Mutational analysis of a minibinder against a GreA/GreB C-terminal domain

The target, a GreA/GreB C-terminal domain-containing transcription elongation factor from the Patescibacteria group, posed a problem of mixed chemistry. Its site set nonpolar side chains among acidic and basic ones, so a binder had to cover the former without burying the latter unpaired.

Target sequence: MNMATQTNDTVCLWDKVKVRMADGSIRELCVVQIDEADLQAGKISSESPVAQAILGAKAGEKKEYQVGDKKMVIEVLEIIKPNATP

Starting 94-residue binder: SEEELEAIYDLLALFLSFVSPDPSDFEILEITKDEDGTYTFTVRFDDGRTIKIRARREGDKLYLEAIRDGKITRATYDLRDSEIAKAFLEELEN

Computed backbone of the complex, before any changes:
Amino acid sequence: MNMATQTNDTVCLWDKVKVRMADGSIRELCVVQIDEADLQAGKISSESPVAQAILGAKAGEKKEYQVGDKKMVIEVLEIIKPNATP
Amino acid sequence: SEEELEAIYDLLALFLSFVSPDPSDFEILEITKDEDGTYTFTVRFDDGRTIKIRARREGDKLYLEAIRDGKITRATYDLRDSEIAKAFLEELEN
């Protein structure tokens, strides 16, 4: 019987993450590699400002990031891990 | 409005949050409108790079698109859900 070894409830590559964006809208995003990015499908590049802000964050955290002079706040609402059974 | 393009900058910054691997400061150099209703923003970053961002409204949807290094990034905003997108269009169209 596998132990529940998932002690890290943080946003990682390929997690589905429900967030509240700076404009108040709620989106489901997935951090992917740059070649796989497709914002219409919710796939954002790991190099994007949003991805950099939310990688490593826990559900319930609000993160700040900047684009130009604009300070943006994004809130991680829920993290949906892919299948954890290897 | 000539006082500030605050709402326009807000939406462009929100969109660039997904697009740019280098979110340096940016400046709108030019806004043009095509006969089909599409607006084109020419945006310059601190390092001198420029990109073009296109915005087009269809009903309650606002579509943004940018091409960078041959890659197209598109975002859709629902005007009923996004106050920033509403303000963007209000400022742009007035």

All structures and effects came from computational modelling, and none was measured. Each mutant was made from, and compared with, the best design so far, termed the template. Residues belong to the binder unless labelled as the target's.

1. T76L replaced a strand residue with a backbone hydrogen bond to target R27. Carrying it, the binder was predicted to bind less well. The bond persisted, so the contacts did not explain the loss.

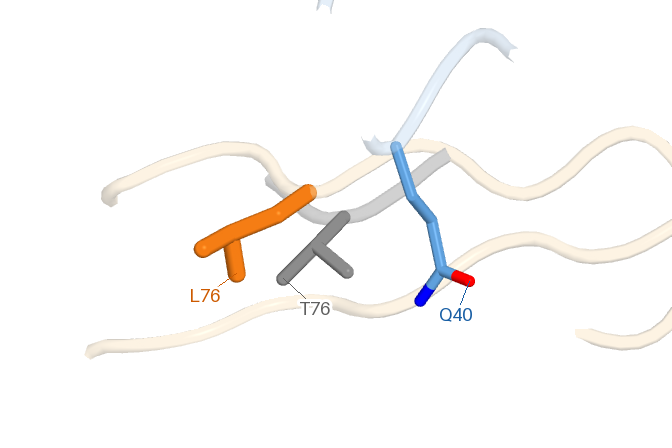
T76L near target Q40, with the old side chain gray, the new one orange and target residues blue. In every panel, a dashed line is a polar contact in that particular model; the text counts only contacts that most of the models share.

2. L14I, P21H and Y77L were combined. L14, in the first helix, lay against target D23, loop residue P21 grazed target E47, and strand residue Y77 grazed target D23 and R27. The changes seemed to hurt predicted binding. No reliable complex emerged, and no single mutation could be blamed.

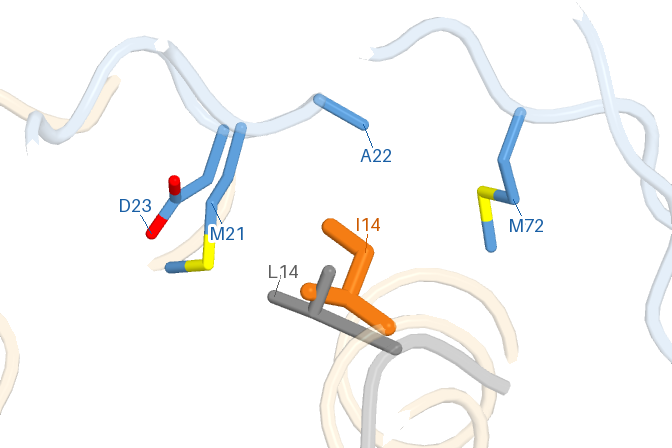
L14I with target M21, A22, D23 and M72.

3. E6D shortened a first-helix residue that brushed target K70. Predicted binding was about the same, and the template was kept. D6 formed a salt bridge with that lysine, perhaps too exposed to solvent to add much.

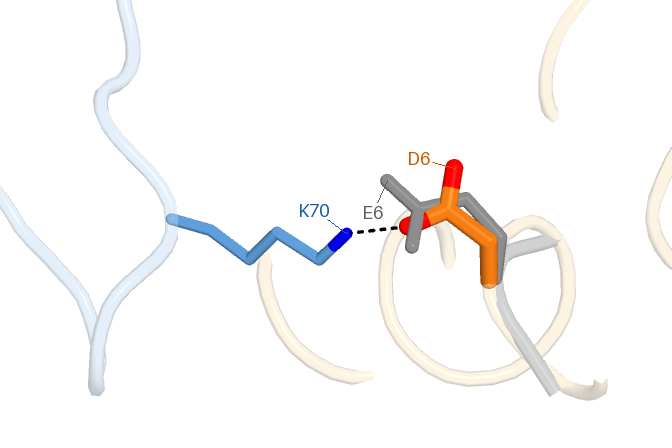
E6D with target K70.

4. S17T altered a first-helix serine that shared a backbone hydrogen bond with target V50 and both touched and hydrogen-bonded to target Y65. Computed affinity fell sharply, and the binder could not be placed with confidence. The added methyl group probably crowded a spot where the two backbones met.

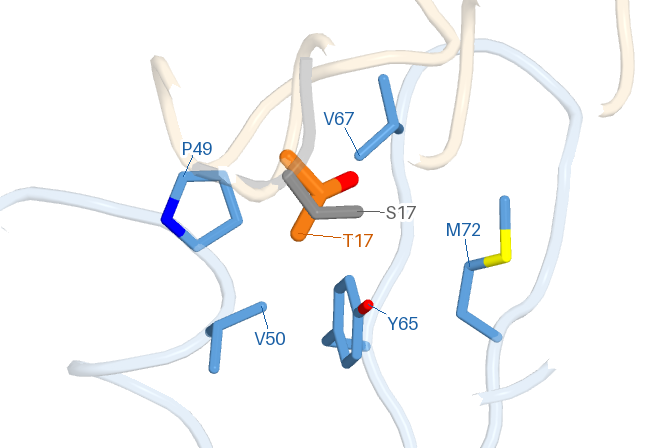
S17T, laid onto the earlier design's pose, with target P49, V50, Y65, V67 and M72.

5. T73Q lengthened a strand residue resting on target L39. The mutant was predicted to be affinity-enhancing and became the template. Q73 hydrogen-bonded to the backbone of target A37 and L39, which its longer, amide-tipped side chain was apparently able to reach. Nearby, R74 gained a backbone hydrogen bond with target Q40, while F18 and A75 gained contact with target R27 and L39, respectively.

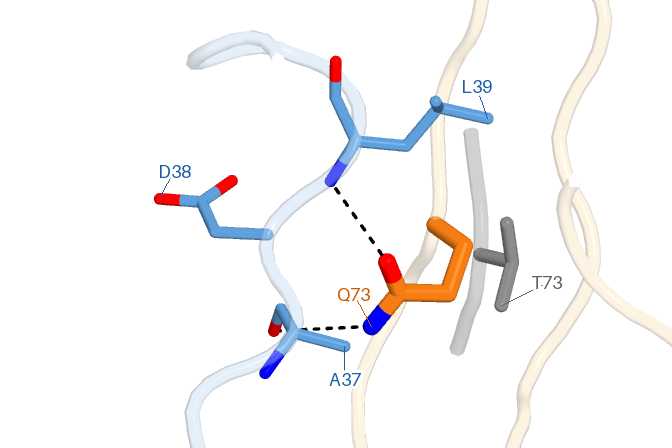
T73Q with target A37, D38 and L39.

6. S17T was paired with two loop mutations, D69S and S82Q. S17 bonded to target V50 and Y65, D69 grazed target I34, and S82 hydrogen-bonded to target D23. The predicted outcome was a large loss, with no dependable binding geometry. S17T had done as much alone, so the loop mutations could not be judged.

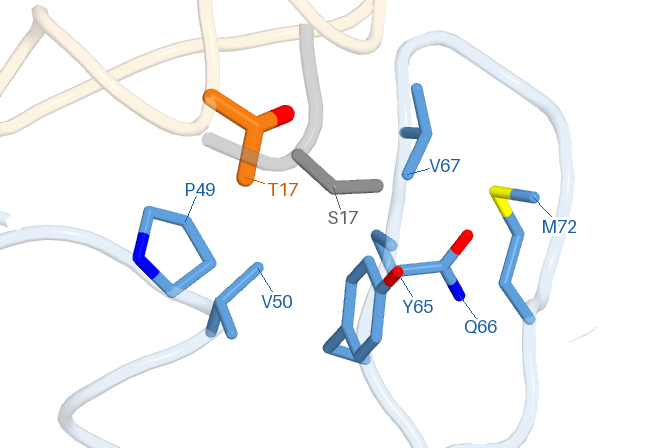
S17T with target P49, V50, Y65, Q66, V67 and M72.

7. S17Y put an aromatic ring in place of the serine bonded to target V50 and Y65. Carrying it, the binder was severely impaired in modelled binding. Again no trustworthy complex formed, consistent with too little room at position 17.

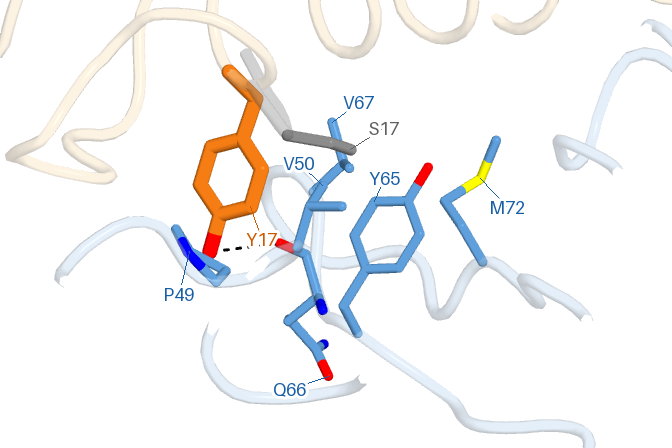
S17Y with target P49, V50, Y65, Q66, V67 and M72.

8. F18L, D25N and E83P were made together. F18, in the first helix, contacted target M21, R27, L29, L39 and V50. Loop residue D25 touched target G68 and bonded to the backbone of target D69, close to its like charge, while E83, in the second helix, grazed target D23. The set seemed to help predicted binding and was carried forward. L18 kept the nonpolar partners and exchanged target R27 for I44, and N25 added packing and a further hydrogen bond with target D69. P83 had no stable contact, and S82 lost its bond to target D23. Relief of charge repulsion and a better nonpolar fit were both plausible, but neither was isolated.

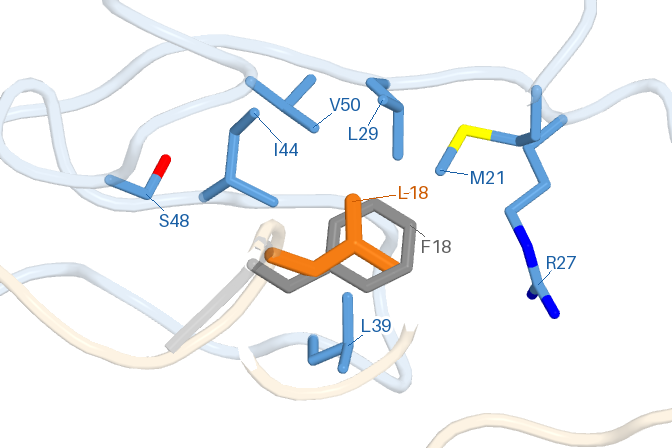
F18L with target M21, R27, L29, L39, I44, S48 and V50.

9. S17G, S24T and Y77V were combined. S17 now touched target P49 as well as V50 and Y65, loop residue S24 skimmed target V67 and G68, and Y77 skimmed target D23 and R27. The mutant was predicted to be a much poorer binder. G17 kept only the backbone bond to target V50, T24 changed little, and V77 grazed only target R27. K71 and Q73 lost bonds to the backbone of target D35 and A37, respectively, suggesting a wider shift of uncertain origin.

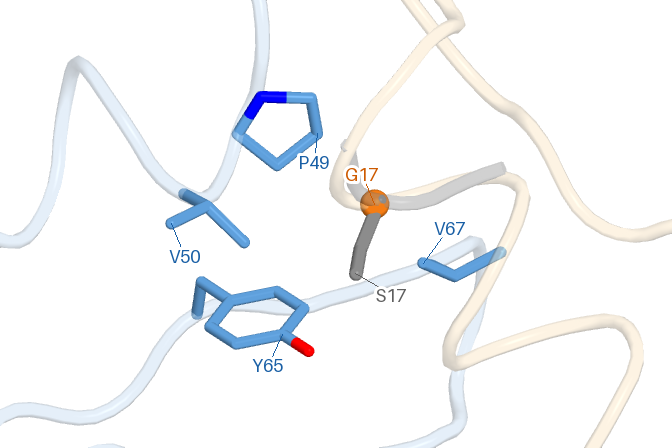
S17G with target P49, V50, Y65 and V67.

10. F15W, P21A and Y77F replaced a first-helix residue lying on target L39, a proline now resting on target E47, and the tyrosine near target D23 and R27. Together they greatly lowered computed affinity. W15 found no stable partner, A21 only brushed target E47, and F77 only brushed target R27. L18 also lost target L29, so looser packing may have contributed.

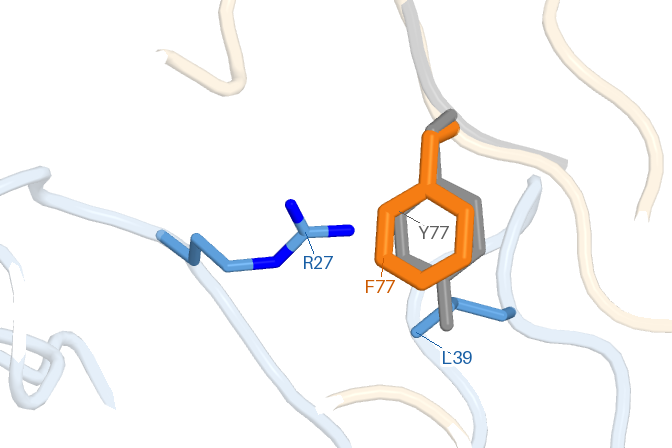
Y77F, with the old binder laid onto the new pose, beside target R27 and L39.

11. S17G was combined with A75L and I84L. S17 contacted target P49, V50 and Y65, strand residue A75 scarcely reached target R27 and L39, and I84, in the second helix, touched target D23. The mutant was predicted to be affinity-enhancing and became the template. G17 kept the backbone bond, L84 still met target D23, and L75 lay against target R27 and L39, possibly filling space left by alanine. Although no mutation was isolated, the result suggested that the serine's bond to target Y65 was dispensable and that glycine alone did not explain mutant 9.

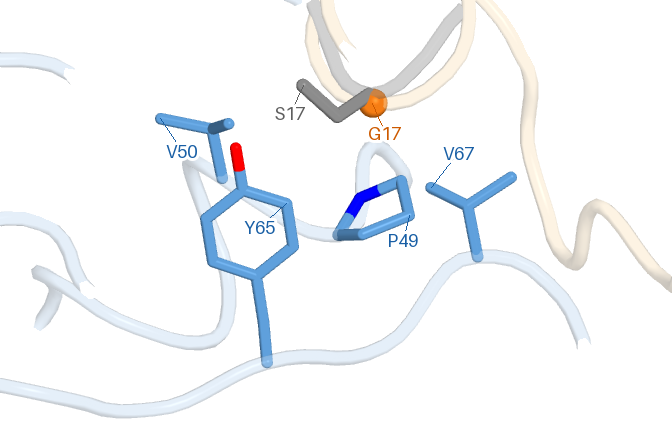
S17G with target P49, V50, Y65 and V67.

12. L16Y, L18N and Y77F were made together. L16, in the first helix, grazed target P49 and V67, L18 covered target M21, L29, L39, I44 and V50, and Y77 grazed target D23 and R27. The predicted outcome was a loss. Y16 had no lasting contact, F77 settled against target D23, and N18 retained only target L39 and V50. A short polar amide probably suited this nonpolar patch poorly, though the other mutations may have shared the cost.

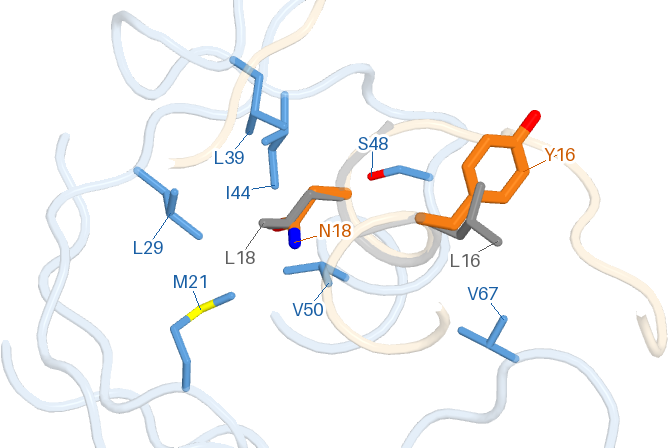
L18N and L16Y with target M21, L29, L39, I44, S48, V50 and V67.

13. F15L removed the ring lying on target L39. Carrying it, the binder was essentially unchanged in predicted binding, and F15 was retained. L15 only skimmed that leucine and Q73 lost target A37, but new contacts from L16 to target V67 and from the P23 backbone to target G68 may have compensated.

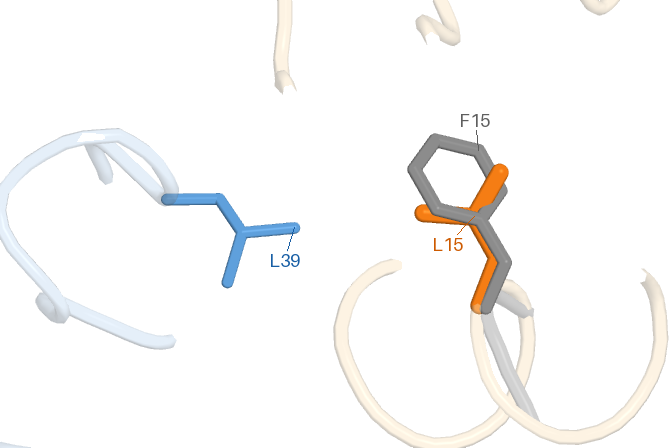
F15L with target L39.

14. Y77H changed the tyrosine that lightly touched target D23 and R27. It seemed to hurt predicted binding badly. H77 made the same faint contacts, which left the size of the loss unexplained. A13, L14 and Q73 lost packing with target K70, M72 and A37, respectively, so the tyrosine may have supported the interface indirectly.

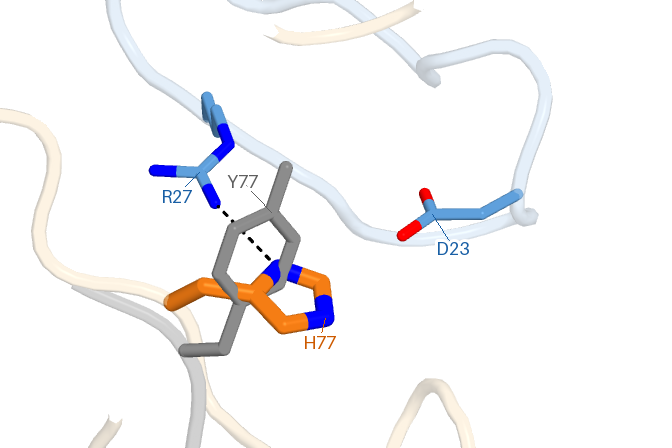
Y77H with target D23 and R27.

15. L18F, N25D and L75A restored three starting residues. L18 had covered the nonpolar patch, N25 had bonded to target D69, and L75 had touched target R27 and L39. The mutant was predicted to be a far poorer binder. F18 kept the same partners, but D25 lost its hydrogen bonds and put like charges together again, while A75 lost target R27. The contacts thus pointed to positions 25 and 75 without separating them.

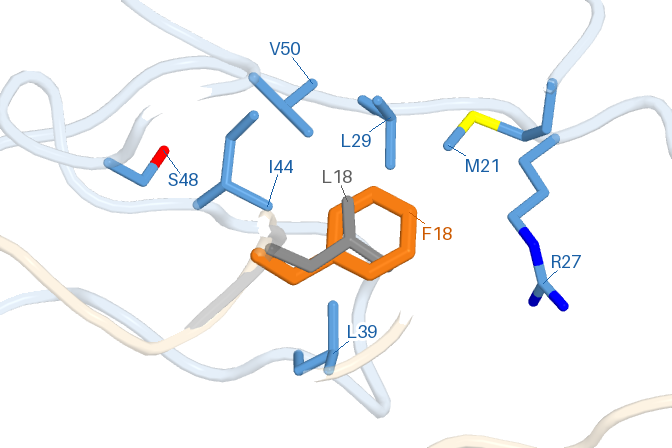
L18F with target M21, R27, L29, L39, I44, S48 and V50.

16. F15L, F26I and Q73F were combined. F15 rested on target L39, strand residue F26 rested on target V67, and Q73 bonded to the backbone of target A37 and L39. Computed affinity dropped steeply. L15 grazed target L39, I26 lost stable contact, and F73 touched target L39 but could not replace the amide's bonds. The R68 salt bridge to target E47 also disappeared. Since F15L alone had been neutral, the other two mutations were the likelier causes.

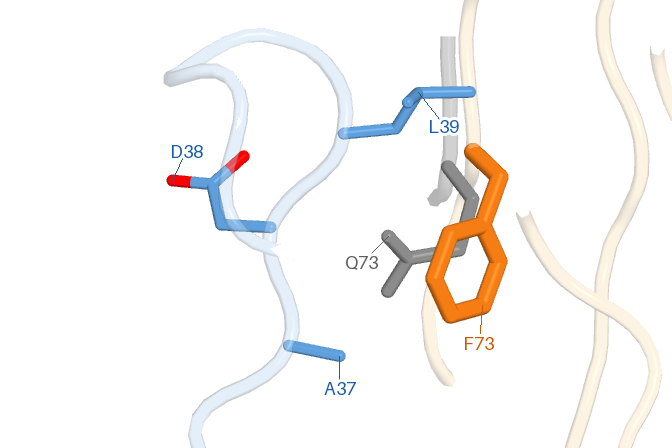
Q73F with target A37, D38 and L39.

The best design was mutant 11, carrying S17G, F18L, D25N, T73Q, A75L, E83P and I84L. It had a confidently modelled interface and was predicted to bind far better than the starting design.

Final sequence: SEEELEAIYDLLALFLGLVSPDPSNFEILEITKDEDGTYTFTVRFDDGRTIKIRARREGDKLYLEAIRDGKIQRLTYDLRDSPLAKAFLEELEN

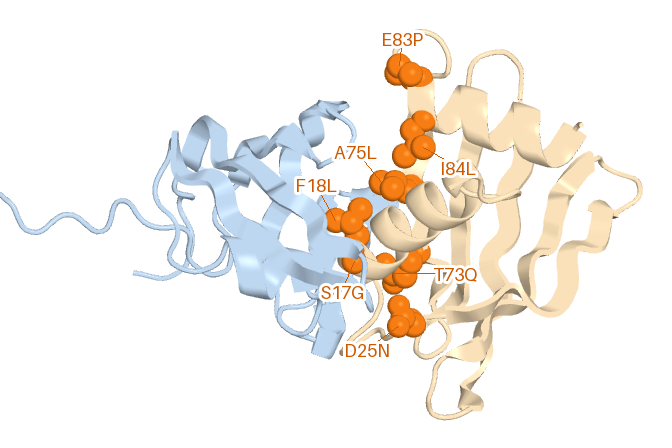
The final complex, with the target pale blue, the binder pale orange and side chains that differ from the start as orange spheres.

Overall, the predictions favored a nonpolar centre edged with hydrogen bonds. Position 17 called for serine or glycine, allowing the backbone to meet target V50, and position 73 for glutamine, reaching the backbone of target A37 and L39. Evidence from combined mutations supported leucine at 18 on target M21, L29, L39, I44 and V50, a neutral amide at 25 beside target D69, leucine at 75 against target R27 and L39, and phenylalanine at 26 on target V67. Salt bridges from D10 to target K70 and from R68 to target E47 flanked this centre, although neither residue was varied. The predictions favored keeping T76 and Y77 despite their sparse contacts. They argued against branching or bulk at 17 and, less directly, against a polar residue at 18, an acid at 25 and an aromatic ring at 73.